Scientist: The target is a DUF3135 domain-containing protein from Pseudoalteromonas: MLVADYIETALNVAKKFELLRNPLLQELYLRRTHHEIMNKMCDPLIHNAIRKQCLEQLYKPLLALKRFYKVHNNTAQFLILEREARILSHEFNPF

The starting binder is a nanobody: EVQLVESGGGLVQPGGSLRLSCAASGFTFENYYMSWVRQAPGKGLEWIGRIYLIGPAKYNPSLESLVTISRDNSKNTLYLQMNSLRAEDTATYYCARLDVDVFSSSGIGGLDVWGQGTTVTVSS

Structure prediction before any mutation:
Amino acid sequence: MLVADYIETALNVAKKFELLRNPLLQELYLRRTHHEIMNKMCDPLIHNAIRKQCLEQLYKPLLALKRFYKVHNNTAQFLILEREARILSHEFNPF
Amino acid sequence: EVQLVESGGGLVQPGGSLRLSCAASGFTFENYYMSWVRQAPGKGLEWIGRIYLIGPAKYNPSLESLVTISRDNSKNTLYLQMNSLRAEDTATYYCARLDVDVFSSSGIGGLDVWGQGTTVTVSS
Repeated sequence: MLVADYIETALNVAKKFELLRNPLLQELYLRRTHHEIMNKMCDPLIHNAIRKQCLEQLYKPLLALKRFYKVHNNTAQFLILEREARILSHEFNPF
Repeated sequence: EVQLVESGGGLVQPGGSLRLSCAASGFTFENYYMSWVRQAPGKGLEWIGRIYLIGPAKYNPSLESLVTISRDNSKNTLYLQMNSLRAEDTATYYCARLDVDVFSSSGIGGLDVWGQGTTVTVSS
């Protein structure tokens, strides 16, 4: 299964919670999606092709988190996640 | 005051295991990368590894199979699990806070706050 398909499915679940006006579950699913992609990207035991897909697709959950934190007036939290993603992409670059 | 205090050192037999702790205070622990460093008697500093905010850690390749770094942000505590200890693992073990603005891939650069150290002795 492609990483992009996993992300699309997971972001659709988060969108469901947005439509149900449940920001706690929306945030939980967005953060879980982001953390799973980051963890796979950083894991040397994961097949390198999967790690490369994770790096290439990482912007998708990050953009969803950016929109979520902007709407909920918590841009500071997004900046922490974005900086972490940038640093880990460099330190664990599969390319 | 920013403070790091290591604990859990002591005497352990070869082949044994030990878990060190580092209690942090005076700063927002969950927003900082953390590292472990050791110094064997008469030797220079040896970087063990660092842990990032969300779970991954990066290790000195020569130690990677022997150690695991973890953190519990709810307790402001950093951990070092060591297994299959050998006499050459006898050292003083330090935890340190990483300043990401001066981050260095060599491992020791950018460590701005250090604990006092805890001593591990591996001996029959």

Where do they meet?

Colleague: On a helical target surface where hydrophobic Ile87, Leu88 and Phe92 lie among charged Arg83, Glu84 and Glu91. Numbering runs sequentially along each chain, without an antibody scheme. All structures and outcomes here are computed predictions, so experiments might disagree.

Scientist: In the binder, CDR2 Tyr52 touches target Ile87, Leu88, Glu91 and Phe92, and CDR3 Val100 touches target Arg83. Is binding impaired by Tyr52Thr+Val100Ile?

Colleague: Yes, severely, the prediction says. No reliable pose emerges, and the two replacements' effects cannot be separated.

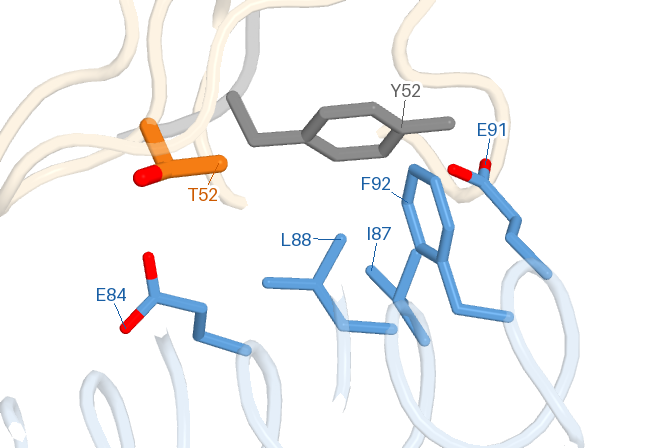
Tyr52Thr near target Ile87, Leu88, Glu91 and Phe92, with the old side chain gray, the new orange and target residues blue. In every panel, a dashed line is a polar contact in that particular model; the discussion ignores those that don't recur across predictions.

Scientist: CDR3 Phe103 rests against target Glu91. Would Phe103Asn make a stronger or weaker candidate?

Colleague: Neither; it is predicted to be equivalent. Asparagine finds no lasting contact, suggesting the phenylalanine contributes little.

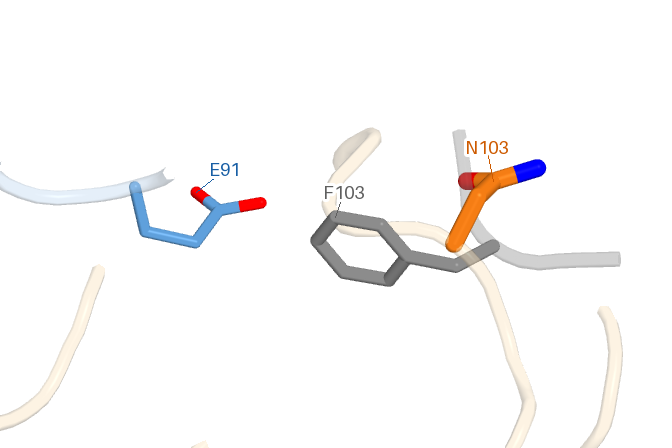
Phe103Asn beside target Glu91.

Scientist: In CDR2, Leu53 touches target Glu84 and hydrogen-bonds to it through the backbone, while Pro56 meets target Cys42, Leu88 and Phe92. What is expected of Leu53Arg+Pro56Val?

Colleague: Likely comparable binding, so the start remains our working design. Arginine forms a salt bridge with target Glu84 but approaches the like-charged Arg31, and valine loses Leu88. Gains and losses may cancel.

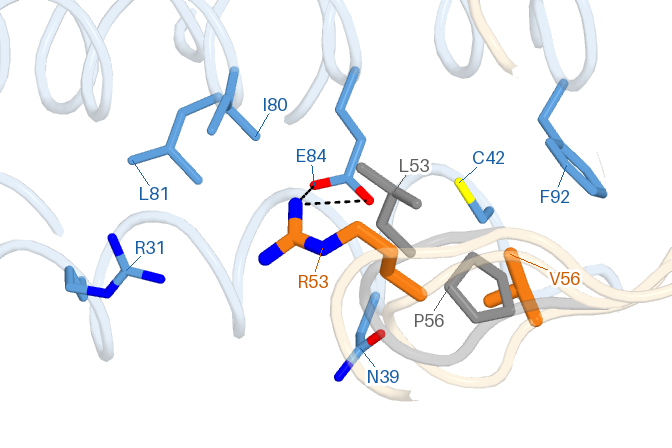
Leu53Arg+Pro56Val with target Arg31, Cys42, Glu84 and Phe92.

Scientist: Binder Arg50 forms a salt bridge with target Glu91, and binder Ile54 touches target His35, Met38 and Leu88. Your verdict on Arg50Ile+Ile54Val: tighter, looser or the same?

Colleague: Looser, as modelled, with no dependable pose. Removing the charge pair or trimming the hydrophobic side chain could be responsible.

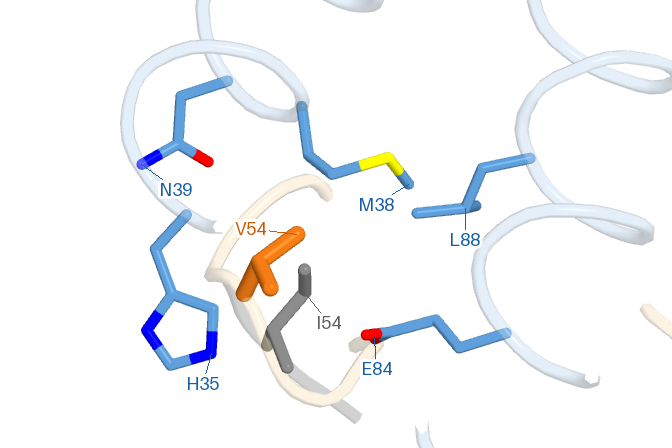
Ile54Val near target His35, Met38 and Leu88.

Scientist: CDR2 Lys58 hydrogen-bonds to the target's Glu91 backbone and touches its Phe92. How would Lys58Tyr+Phe103Tyr, which also alters the ring against Glu91, change engagement?

Colleague: It greatly weakens predicted engagement. The binder cannot be placed reliably, so contacts offer no explanation.

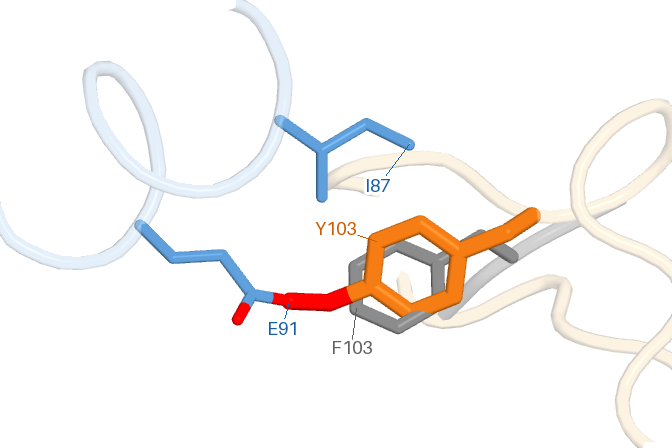
Phe103Tyr beside target Ile87 and Glu91.

Scientist: Is binding impaired by Tyr52Met alone, replacing the ring against target Ile87, Leu88, Glu91 and Phe92?

Colleague: Yes, predicted binding falls sharply, and the pose is uncertain. A flexible hydrophobic chain apparently cannot substitute for tyrosine's broad ring and hydroxyl.

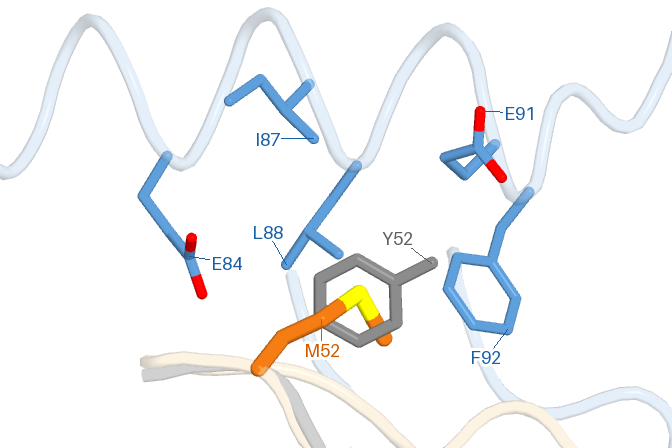
Tyr52Met, overlaid on the earlier pose, with target Ile87, Leu88, Glu91 and Phe92.

Scientist: Would Lys58Glu, changing the lysine against target Glu91 and Phe92, be stronger or weaker?

Colleague: Much weaker in the prediction, again without a trustworthy pose. Glutamate cannot donate lysine's hydrogen bond, and target Glu91 probably repels it.

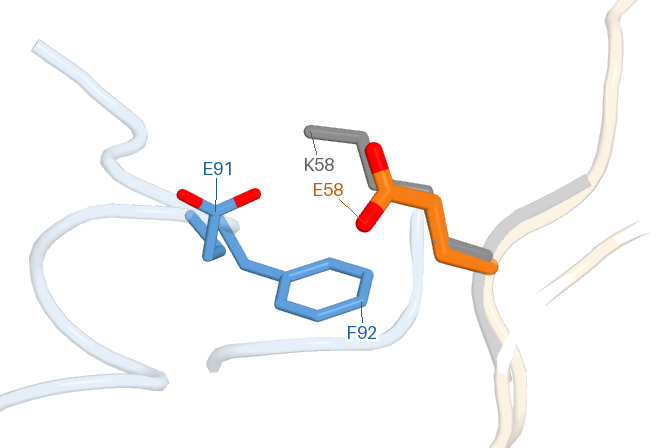
Lys58Glu, overlaid on the earlier pose, with target Glu91 and Phe92.

Scientist: Binder Pro56 still meets target Cys42, Leu88 and Phe92, and binder Phe103 meets Glu91. What is expected of Pro56Ile+Phe103Tyr?

Colleague: Likely improved binding, and this becomes the working design. Isoleucine touches target Asn39, Cys42 and Phe92, while tyrosine touches Ile87 and hydrogen-bonds to Glu91. Either could help, although binder Tyr52 and Lys58 lose some packing.

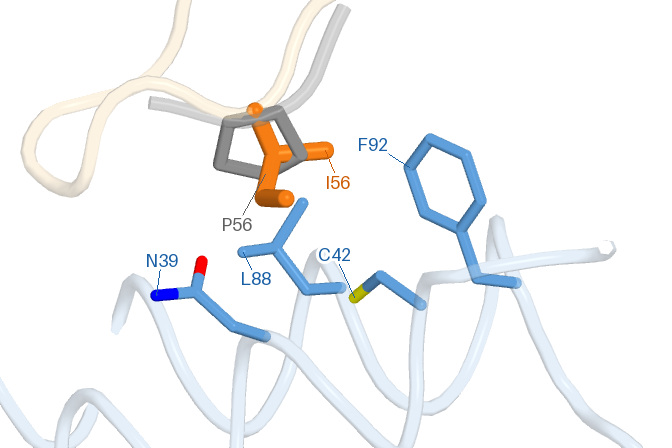
Pro56Ile among target Asn39, Cys42, Leu88 and Phe92.

Scientist: Binder Ile54 lies against target His35, Met38 and Leu88. Is Ile54Leu tighter, looser or the same?

Colleague: Looser, by prediction. Leucine keeps His35 and Met38 but trades Leu88 for Glu84, including a backbone hydrogen bond. Its different branching may fit less well.

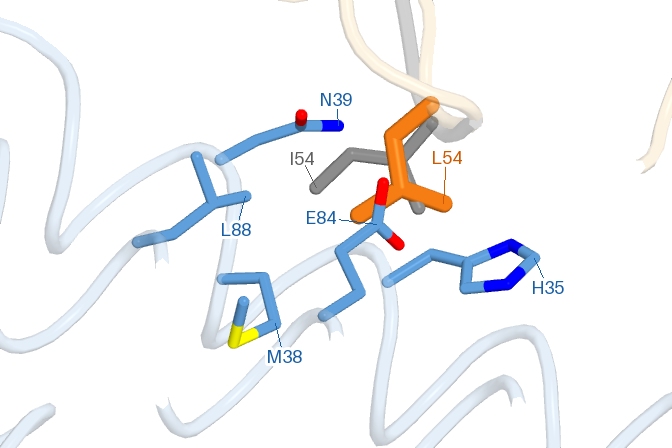
Ile54Leu near target His35, Met38, Glu84 and Leu88.

Scientist: How would Ile54Tyr, replacing that same isoleucine, change engagement?

Colleague: It strengthens modelled engagement and is carried forward. Tyrosine touches target His35, Leu81 and Glu84, so a flat ring with a polar tip may suit this mixed surface.

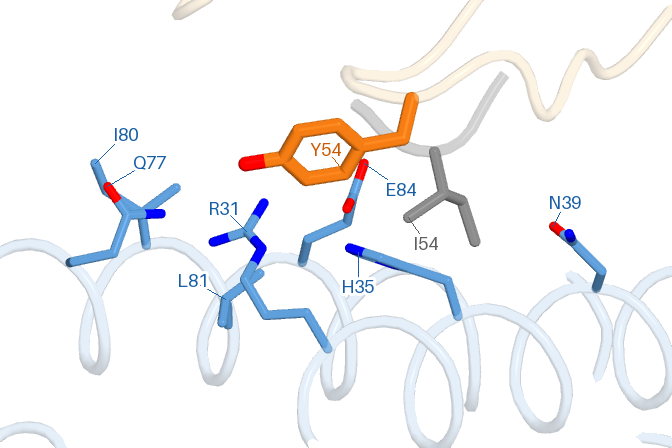
Ile54Tyr near target His35, Leu81 and Glu84.

Scientist: Is binding impaired by Leu53Ile+Tyr54Lys, changing that tyrosine and the leucine bonded to target Glu84?

Colleague: Yes, heavily, according to the model. Isoleucine still touches Glu84 but loses the backbone hydrogen bond, and lysine puts positive charge near target Arg31. Both could hurt.

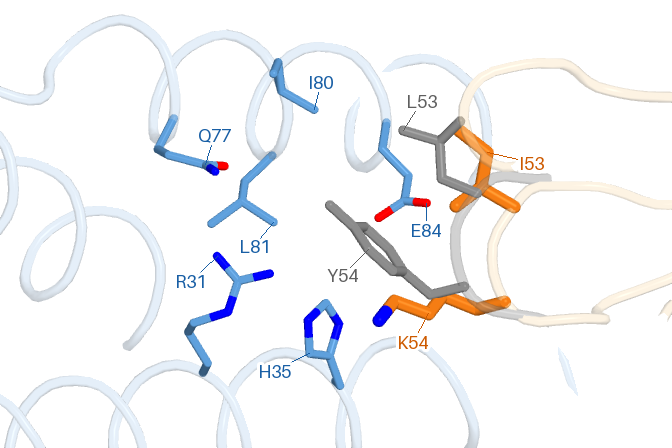
Leu53Ile+Tyr54Lys with target Arg31, His35 and Glu84.

Scientist: CDR1 Tyr33 currently leans on target Ile87. Would Tyr33Val be stronger or weaker?

Colleague: Far weaker, the model suggests. Valine makes no persistent contact, probably because it is too short, and packing shifts elsewhere in the interface.

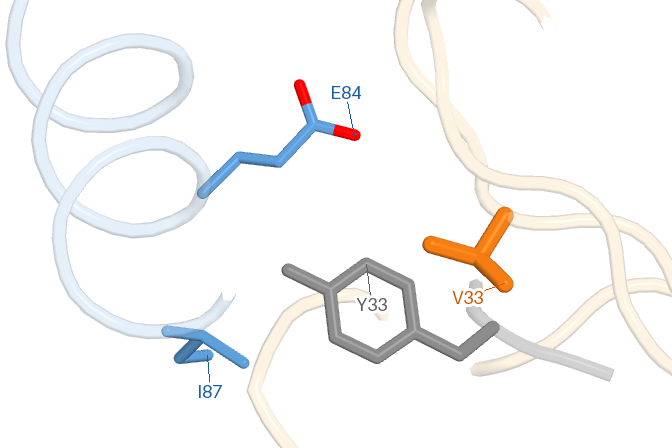
Tyr33Val beside target Glu84 and Ile87.

Scientist: CDR3 Asp101 has a salt bridge with target Arg83. What is expected of Asp101Leu?

Colleague: Likely improved binding, so it joins the working design. Leucine lies against target Leu79, Ile80 and Arg83. Binder Asn31 and Tyr52 also gain hydrogen bonds to target Gln77 and Glu91, respectively. Burying hydrophobic surface plausibly outweighs the lost charge pair.

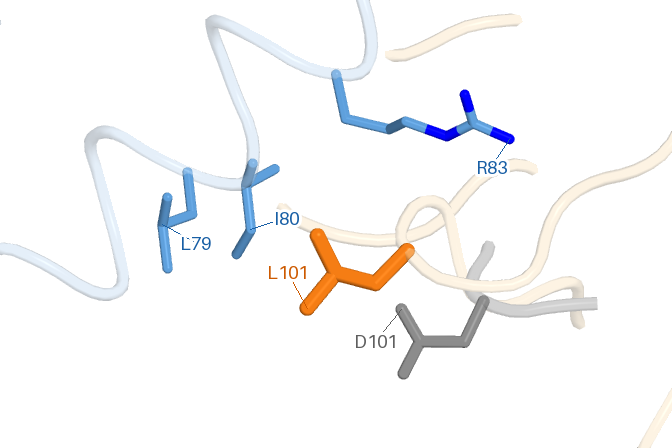
Asp101Leu with target Leu79, Ile80 and Arg83, the old binder overlaid on the new pose.

Scientist: Binder Leu53 retains its packing and backbone bond with target Glu84. Your verdict on Leu53Phe?

Colleague: Much looser, as computed. The ring reaches target Ile80, Leu81 and Glu84, but the hydrogen bond disappears and binder Leu101 loses Ile80. The extra bulk may displace the loop.

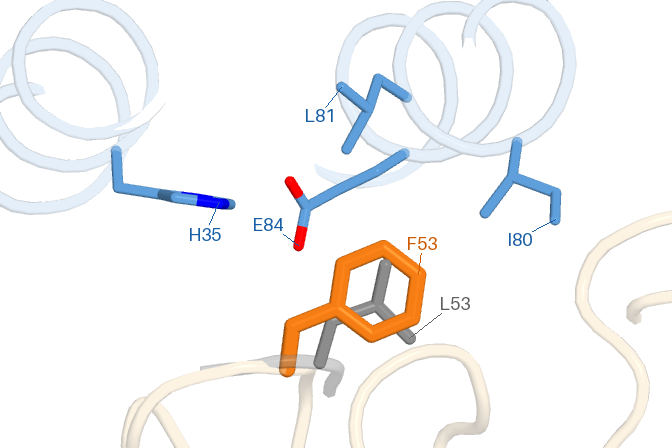
Leu53Phe near target Ile80, Leu81 and Glu84.

Scientist: Binder Ile56 touches target Asn39, Cys42 and Phe92, while CDR3 Leu98 has no consistent target partner. How would Ile56Ala+Leu98Glu change engagement?

Colleague: It strengthens predicted engagement, and both are kept. Alanine retains Cys42 and Phe92, glutamate makes no stable target contact, and binder Lys58 gains packing on target Glu91 and a hydrogen bond to its backbone. A smaller residue might let CDR2 settle, but neither replacement can take sole credit.

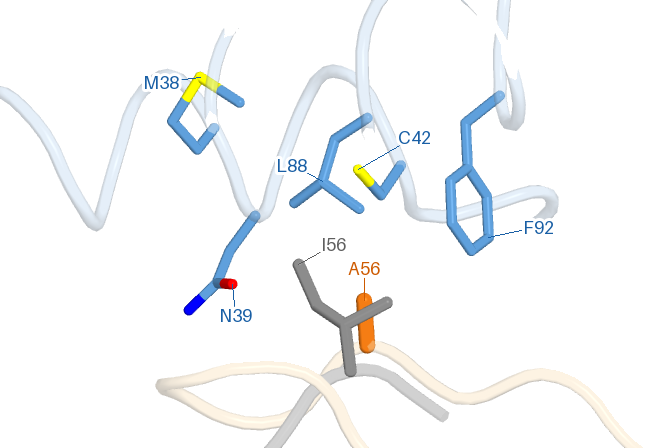
Ile56Ala near target Asn39, Cys42 and Phe92.

Scientist: Binder Lys58 now holds target Glu91 and Phe92. Is binding impaired by Lys58Thr?

Colleague: Yes, impaired in the prediction. Threonine keeps only Phe92, and binder Tyr52 and Tyr103 also lose contacts with Glu91. Lysine's reach and charge may organize this cluster.

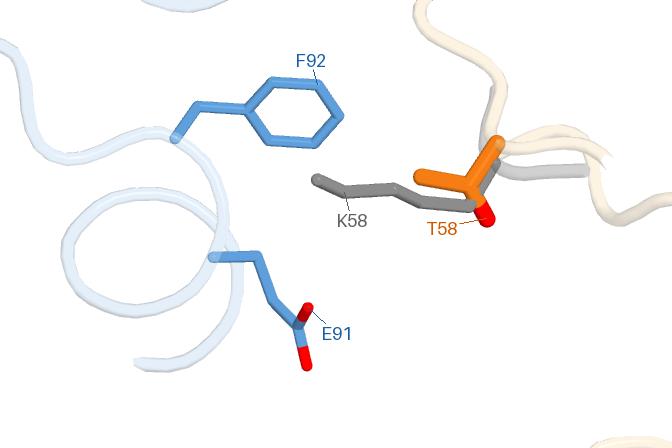
Lys58Thr beside target Glu91 and Phe92.

Scientist: Binder Val100 nestles against target Ile80, Arg83 and Glu84, with a backbone hydrogen bond to Arg83. Would Val100Trp be stronger or weaker?

Colleague: Far weaker, as modelled. Tryptophan keeps only Ile80 and the hydrogen bond, while binder Leu101 loses Ile80 and Arg83. The large ring probably crowds its neighbour.

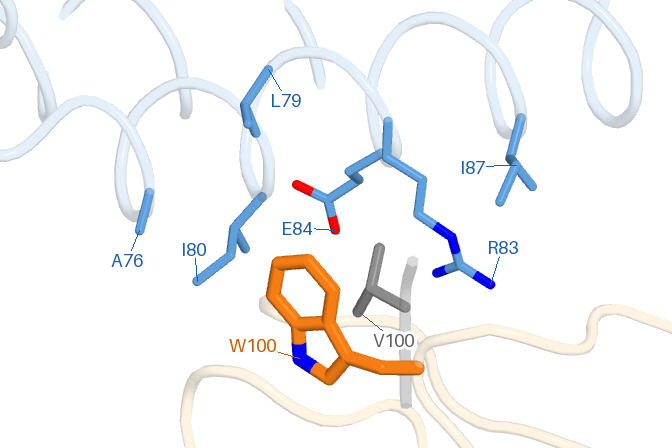
Val100Trp among target Ile80, Arg83 and Glu84.

Scientist: Binder Tyr54 now rests on target His35. What is expected of Tyr54Leu?

Colleague: Binding is expected to be greatly impaired. Leucine touches target Met38 instead, and binder Val100 loses target Ile80. Shape seems to matter more here than hydrophobicity alone.

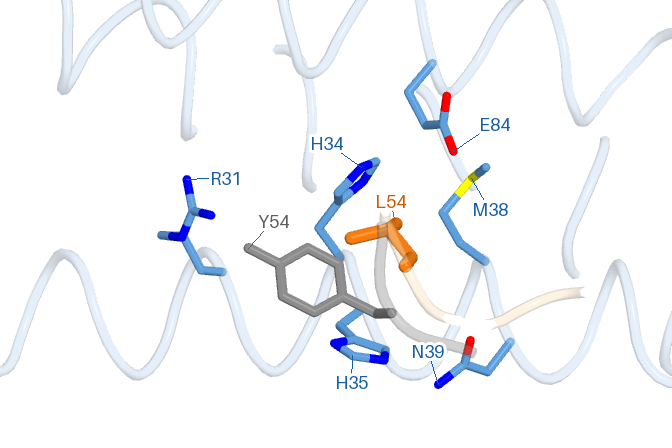
Tyr54Leu near target His35 and Met38.

Scientist: Which candidate ranks best overall?

Colleague: The one carrying Ile54Tyr+Pro56Ala+Leu98Glu+Asp101Leu+Phe103Tyr. It has a confidently modelled interface and is predicted to bind far better than the start: EVQLVESGGGLVQPGGSLRLSCAASGFTFENYYMSWVRQAPGKGLEWIGRIYLYGAAKYNPSLESLVTISRDNSKNTLYLQMNSLRAEDTATYYCAREDVLVYSSSGIGGLDVWGQGTTVTVSS

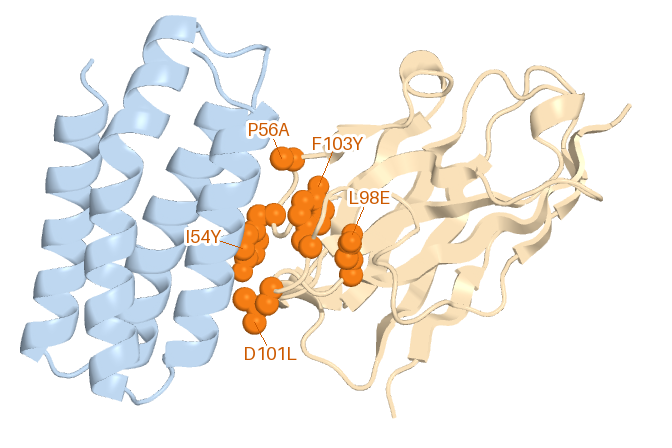
The final complex, with the target pale blue, the binder pale orange and side chains differing from the start as orange spheres.

Scientist: What does this target want from a binder?

Colleague: Around target Ile87, Leu88, Glu91 and Phe92, the predictions favor aromatic rings and hydrogen-bond donors: binder Tyr33, Tyr52 and the long, positive Lys58. Binder Tyr103 and a small Ala56 fit there too, though each arrives paired with another replacement.

Around target Ile80 and Arg83, they favor aliphatic side chains, a compact valine at binder position 100 and leucine at 101. They also favor binder Leu53, with its backbone bonded to target Glu84, and binder Tyr54 against target His35.

In the binder, they argue against removing the rings at 33, 52 or 54, putting bulky aromatics at 53 or 100, and shortening Lys58 or reversing its charge. Positive charge near target Arg31 may also be unfavorable, though that evidence comes only from paired replacements.